# Mutations in a minibinder against a DUF569 protein

The target was a DUF569 domain-containing protein from rosids.

Target sequence: MEFFHKAKAVRLRSHHDKYLLADDDEESVLQDRNGSSKSAKWWVEPVPGSDSIIRLKSSYGKYLTASNHPFLLGMTGRKVLQTLPRRLDSSVEWEPVREGTQIKLRTRYGNFLRANGGLPQTL

Starting binder: GEEEEEEEILREFLRELAKMIKSAESMGEEVKSAEWEIFPGYDEDLDEDVFVIKAKLTLKDKNGNIFDEGMTFYFPRKQ

Co-folded model of the target and the binder:
Amino acid sequence: MEFFHKAKAVRLRSHHDKYLLADDDEESVLQDRNGSSKSAKWWVEPVPGSDSIIRLKSSYGKYLTASNHPFLLGMTGRKVLQTLPRRLDSSVEWEPVREGTQIKLRTRYGNFLRANGGLPQTL
Amino acid sequence: GEEEEEEEILREFLRELAKMIKSAESMGEEVKSAEWEIFPGYDEDLDEDVFVIKAKLTLKDKNGNIFDEGMTFYFPRKQ
């Protein structure tokens, strides 16, 4: 969605009235009602060569990352974290996709960011 | 000028909003209201002048539940 590429930053609030927020531990990502803090602001970086894929950088300088680690043993969801990899790869690349009235963030593998139980993960 | 720049960003936002509403109706959802505001400002975290768009959509899903979604966008503003 080309509209996101024009923005410098964004705040994202779910229908549970919680914002996607970078934890001050500089590793975790969570959801919280305090949407006015710097931790709820994500800097938008366009991915070169794409008109739809972006990176989202926290106030701690780390990227929203879809990890390959299960959230808990036996669960299907994968943890979403903030990381600063030495080489930026597809794990920090997200596509804003319009689905109904929701703008969802999709990974390069087709999984979507979700907030199950207030815990960000991809499914 | 700044008014033309603001109008252009708002027009783009409204076009996207219309697509969101049409998509929701095709999925059986009802948009009860759409509220937005646009204003210029200085953002300390970005250290630049911006246009801010705050949007709130109130929806009714196919099960009858009422909920809302929100987004805040920060766009660069030329001097």

All structures and effects below were computed rather than measured, each outcome reflecting how a structure prediction model rated the interface.

## 1. Positions 13, 43 and 69

With tyrosine in place of Phe13, histidine in place of Asp43 and aspartate in place of Glu69, the binder ranked below the starting design, which remained the lead. The original residues had respectively packed against target Phe3, formed a salt bridge with target Lys41 and hydrogen-bonded to target Gln102. The variant could not be placed reliably, and no single mutation could be blamed.

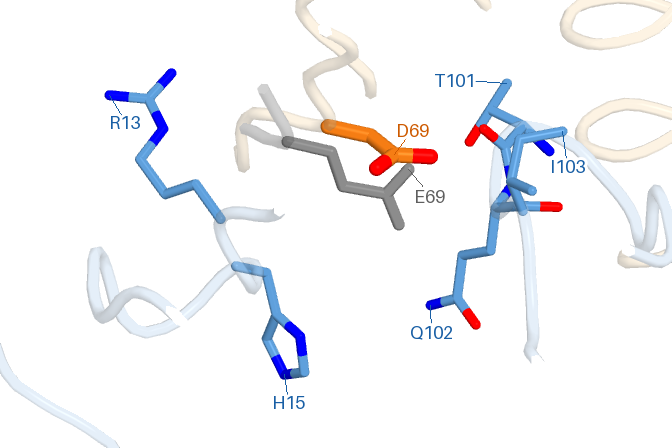
Aspartate (orange) in place of Glu69 (gray), overlaid on the earlier pose, with target Arg13, His15, Thr101 and Gln102 in blue. Dashes in these pictures mark polar contacts in a single prediction; the description keeps to bonds found in a majority of the models.

## 2. Position 69

Asparagine in place of Glu69, in strand 3, scored far above the start and became the current lead. Glutamate had touched target His15 and Gln102. Asparagine stayed against His15 and formed hydrogen bonds to its backbone and to target Thr101. An amide can donate hydrogen bonds where a carboxylate cannot, which probably suited this site.

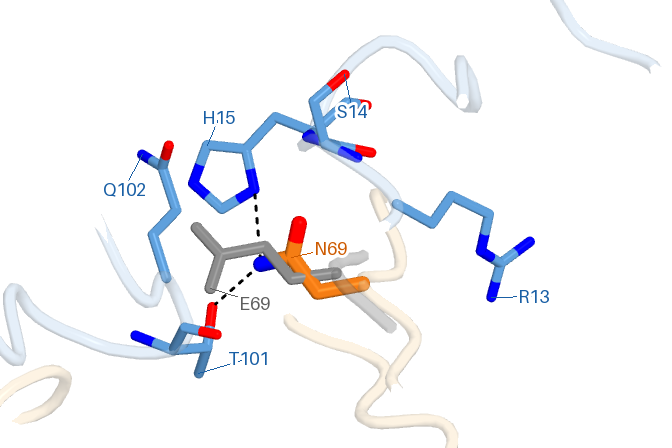
Asparagine in place of Glu69, near target Ser14, His15, Thr101 and Gln102.

## 3. Positions 12, 45 and 76

Glutamine in place of Glu12, with alanine in place of both Asp45 and Pro76, ranked far lower than the current lead. The two acids had paired with target Lys6 and Lys41, respectively, and the proline had rested against target Lys8. No dependable pose emerged. Losing the salt bridges was a plausible cause, though inseparable from losing the proline.

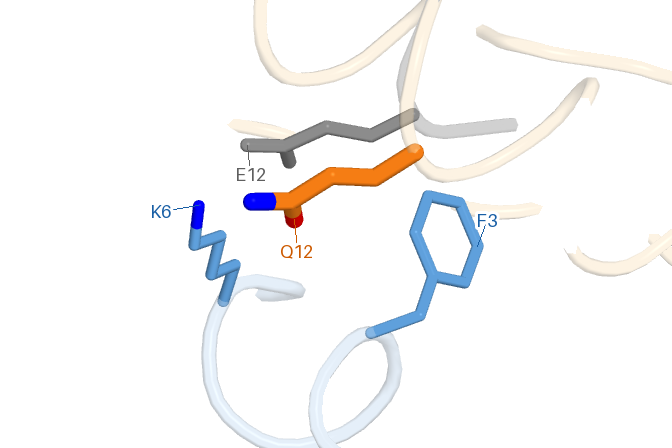
Glutamine in place of Glu12, beside target Phe3 and Lys6.

## 4. Position 29

Tyrosine in place of Glu29, a loop residue, underperformed the current lead in silico. Glutamate had lacked a steady partner, whereas the ring reached target Thr101. Meanwhile, binder Ile9, Glu12 and Met20 lost packing against target Phe3, Lys6 and Thr101, respectively, which may have outweighed the new contacts.

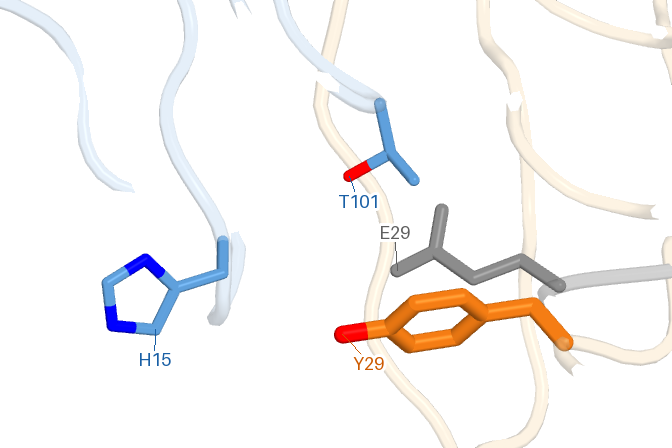
Tyrosine in place of Glu29, with target His15 and Thr101.

## 5. Position 6

Alanine in place of Glu6 ranked about level with the current lead and was not kept. Neither side chain at this helix 1 position engaged the target consistently, so the charge appeared dispensable.

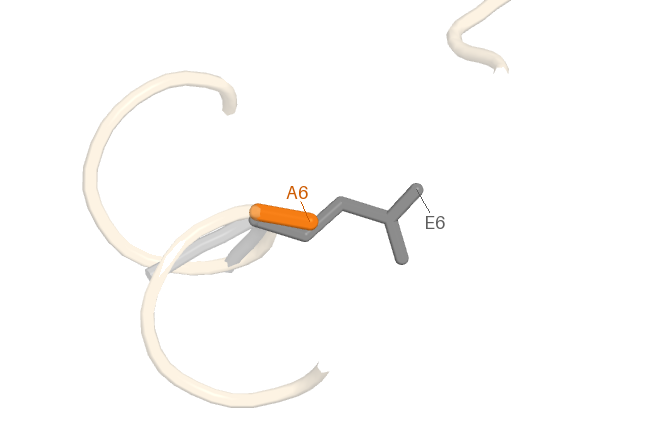
Alanine in place of Glu6, with no target residue near enough to draw.

## 6. Position 68

Tryptophan in place of Asp68, in strand 3, scored below the current lead. Aspartate had formed a salt bridge with target Arg13, despite lying near target Asp17. Tryptophan packed against the arginine and made a backbone hydrogen bond to it, but these apparently did not make up for the charge pair. Binder Ile9 also lost contact with target Phe3.

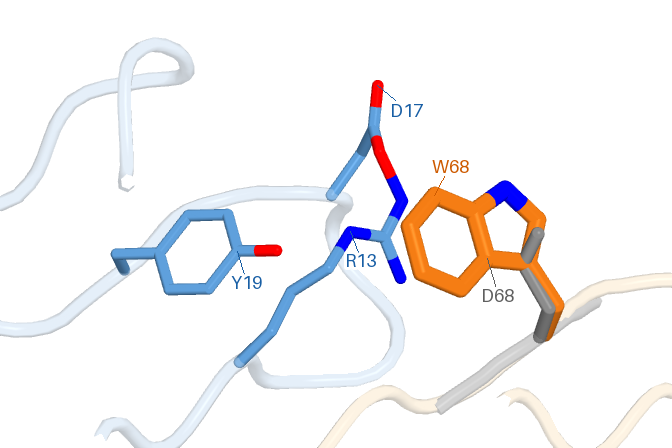
Tryptophan in place of Asp68, among target Arg13, Asp17 and Tyr19.

## 7. Positions 19, 29 and 59

Leucine in place of Lys19, tyrosine in place of Glu29 and alanine in place of Leu59 together outperformed the current lead in silico, and all were carried forward. In helix 1, leucine preserved packing against target Arg98 while removing a positive charge beside it. Tyrosine settled against target Gly100 and Thr101, and alanine in strand 2 only grazed the threonine that Leu59 had packed against. Less repulsion, or more room for the ring, could explain the gain. Tyrosine alone had ranked lower, and the other mutations were not isolated.

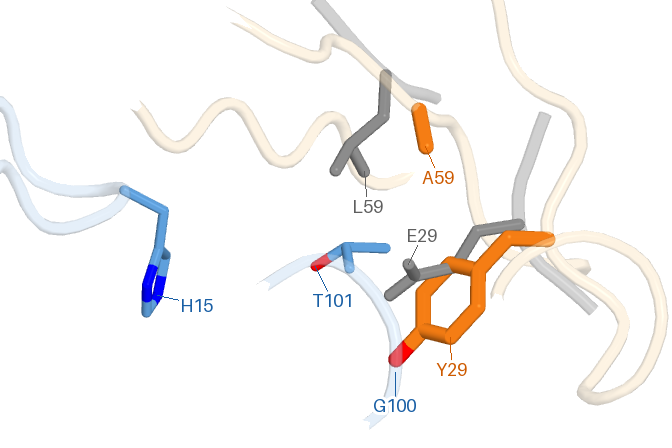
Tyrosine in place of Glu29 and alanine in place of Leu59, near target His15, Gly100 and Thr101.

## 8. Position 27

The variant with isoleucine in place of Met27 ranked lower than the current lead. Methionine had reached from helix 1 to target Gly100, which isoleucine scarcely brushed. The shorter, branched side chain probably covered this target loop less well.

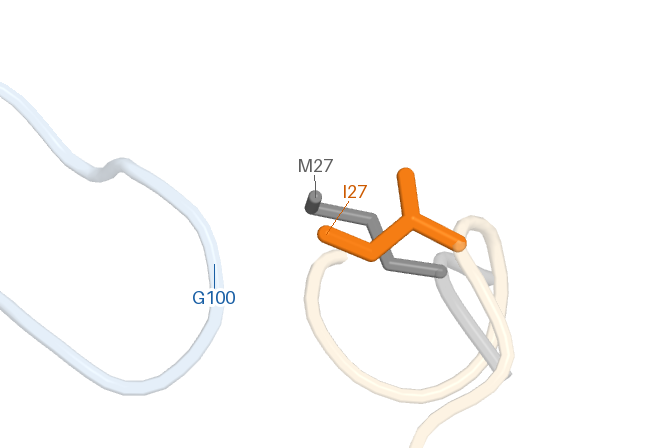
Isoleucine in place of Met27, beside target Gly100.

## 9. Position 16

Lysine in place of Glu16, in helix 1, scored far below the current lead. Glutamate had lain against target Met1 and Phe3 and formed a salt bridge with target Arg98. The variant's placement was uncertain, but reversing the charge likely turned that attraction into repulsion.

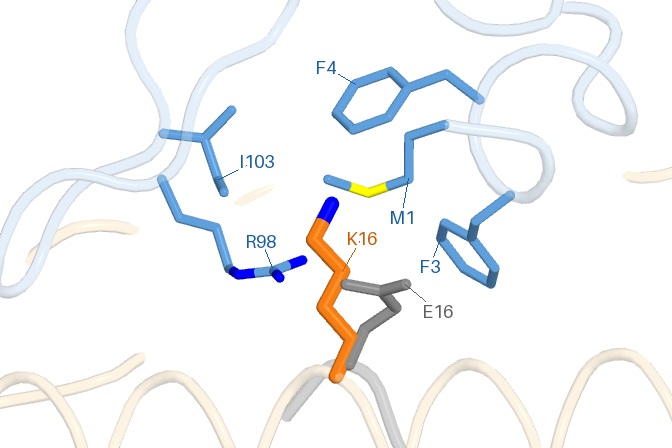
Lysine in place of Glu16, with target Met1, Phe3 and Arg98.

## 10. Position 71

Valine in place of Met71, in strand 3, ranked higher and became the current lead. Methionine had contacted target Phe4, Leu12 and Ile103, while valine sat against target Val10 and Leu12. Beta-branched residues favor strands, so valine may have steadied the backbone pairing with the target while keeping the contact hydrophobic. Binder Asp45 also gained a salt bridge with target Lys38.

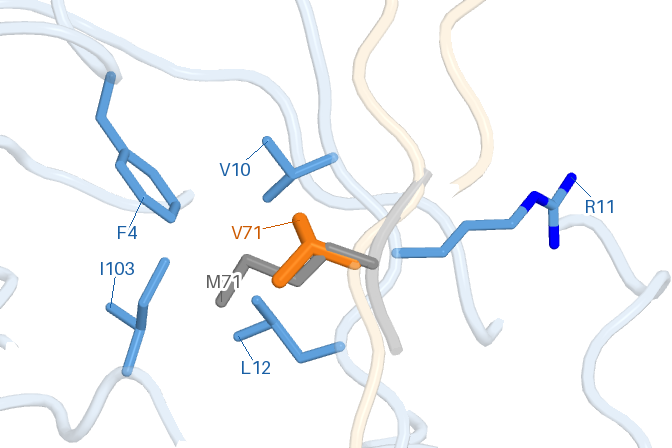
Valine in place of Met71, among target Phe4, Val10, Leu12 and Ile103.

## 11. Position 75

With tryptophan in place of Phe75, also in strand 3, the binder underperformed the current lead in silico. Both rings met target Phe3, Lys6 and Ala7. However, binder Ile9 lost its packing on that patch, and binder Glu12 no longer packed against target Lys6, suggesting that the larger ring crowded helix 1.

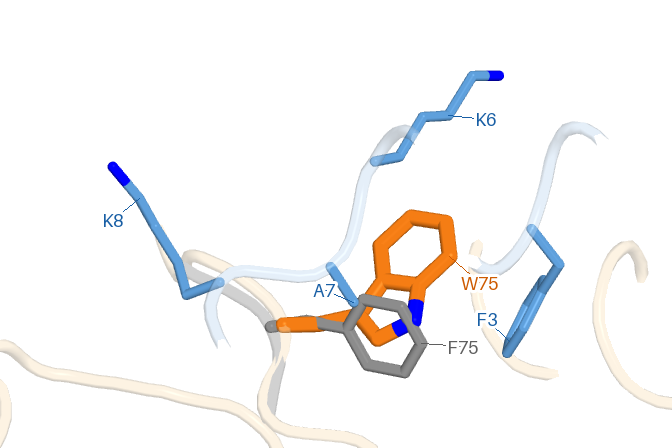
Tryptophan in place of Phe75, near target Phe3, Lys6, Ala7 and Lys8.

## 12. Position 29

Glutamate in place of Tyr29, a reversion, scored about the same as the current lead, which kept its tyrosine. Ring packing against target Gly100 and Thr101 gave way to hydrogen bonds with that threonine's backbone and side chain. Either arrangement seemed acceptable, suggesting that the gain in variant 7 owed more to position 19, position 59 or both.

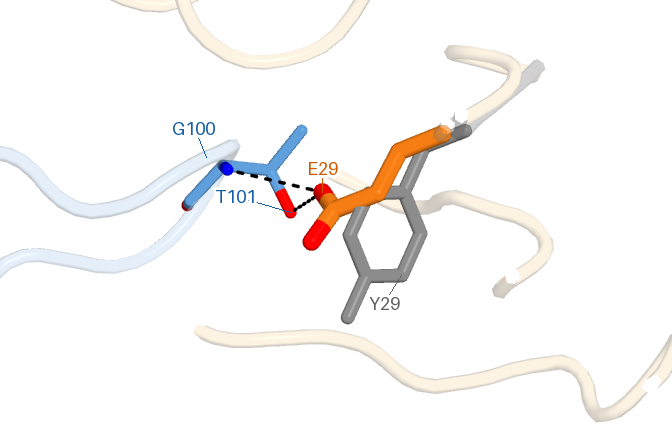
Glutamate in place of Tyr29, beside target Gly100 and Thr101.

## 13. Positions 12, 13 and 29

Combining arginine in place of Glu12, aspartate in place of Phe13 and isoleucine in place of Tyr29 left the binder ranked far below the current lead. Glu12 had paired with target Lys6, Phe13 had met target Phe3, and Tyr29 had covered target Gly100 and Thr101. No trustworthy pose resulted. Repulsion from the lysine and a charge in the aromatic patch were both possible causes.

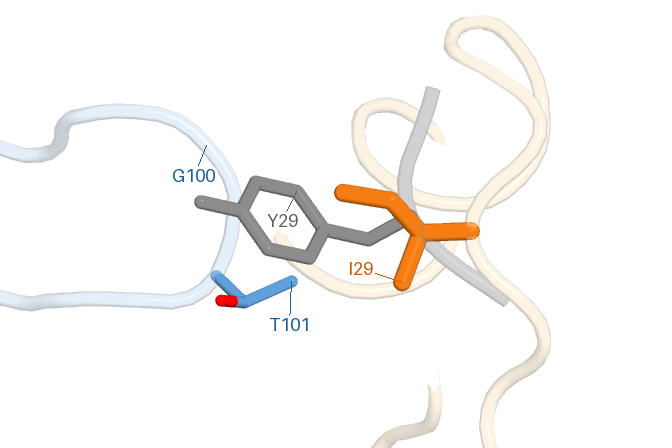
Isoleucine in place of Tyr29, with target Gly100 and Thr101.

## 14. Positions 9, 19 and 45

Leucine in place of Ile9, proline in place of Leu19 and glutamate in place of Asp45 greatly underperformed the current lead in silico. Leu9 held target Phe3 but lost Lys6, and Pro19 hardly reached target Arg98. In the binder's loop, Glu45 kept the salt bridge to target Lys41 but not to Lys38. Proline may also have distorted helix 1, although each mutation's share was unknown.

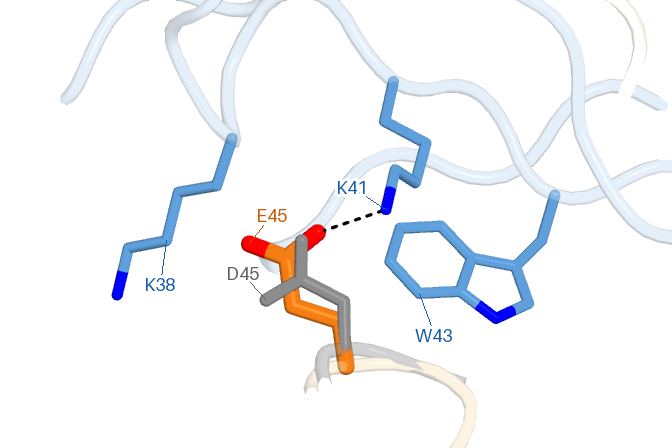
Glutamate in place of Asp45, near target Lys38, Lys41 and Trp43.

## 15. Position 59

Proline in place of Ala59 scored far below the current lead. Both touched target Thr101, so that contact did not explain the drop. Proline lacks a backbone amide hydrogen and may have disturbed strand 2 and the surrounding fold, consistent with contacts lost by binder Ile9, Glu16 and Met20.

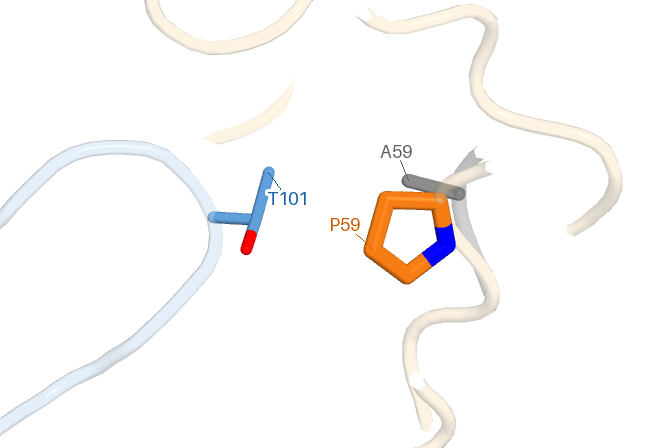
Proline in place of Ala59, beside target Thr101.

## 16. Positions 23, 72 and 76

A variant carrying glutamate in place of Ser23, valine in place of Thr72 and tyrosine in place of Pro76 ranked far lower than the current lead. Glu23 gained a salt bridge to target Arg98, Val72 kept the backbone pairing with target Arg11, and Tyr76 still met target Lys8. These contacts left the drop unexplained, though elsewhere binder Ile9 lost target Lys6 and binder Asp45 lost target Lys38.

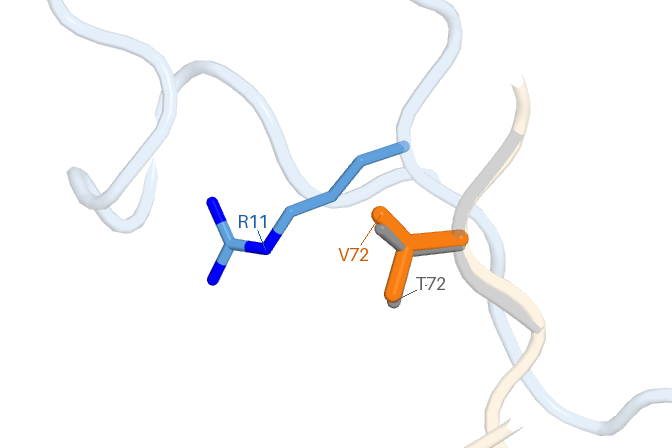
Valine in place of Thr72, with target Arg11.

## Final design and what the predictions favored

Variant 10 was best overall, ranking far above the start with a confidently predicted interface. It carried the new residues Leu19, Tyr29, Ala59, Asn69 and Val71.

Final binder: GEEEEEEEILREFLRELALMIKSAESMGYEVKSAEWEIFPGYDEDLDEDVFVIKAKLTAKDKNGNIFDNGVTFYFPRKQ

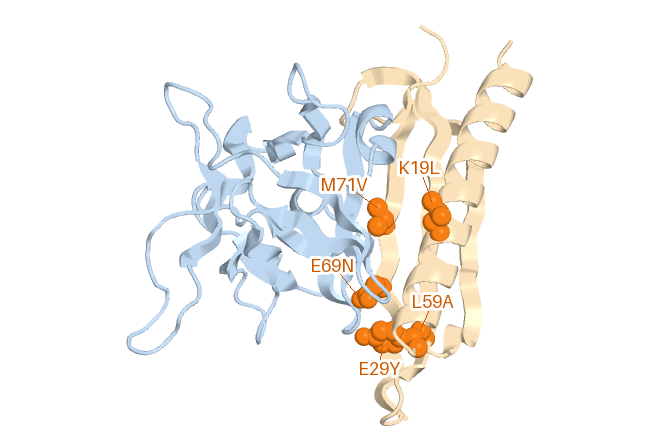
The final complex, with the target pale blue, the binder pale orange and side chains that differ from the start as orange spheres.

The predictions favored a binder strand paired with the target's backbone through binder Gly70, Thr72 and Tyr74. Along it, they preferred an acid at 68 facing target Arg13, a neutral amide at 69, a compact hydrophobic residue at 71, and phenylalanine over tryptophan at 75.

In the best model, binder Ile9, Phe13, Phe73 and Phe75 surrounded target Phe3. Acids at binder positions 12 and 16 met target Lys6 and Arg98, while those at 43, 45 and 48 engaged target lysines. Near target Arg98 to Thr101, the favored combination included an uncharged residue at 19, methionine at 27 and alanine at 59, with tyrosine or glutamate at 29.

The predictions argued against a positive charge at 16, proline at 59 and tryptophan at 68 or 75. Less certainly, because the mutations came in groups, they also discouraged replacing Glu12, Phe13, Asp45 or Pro76 of the binder, or putting proline in its helix.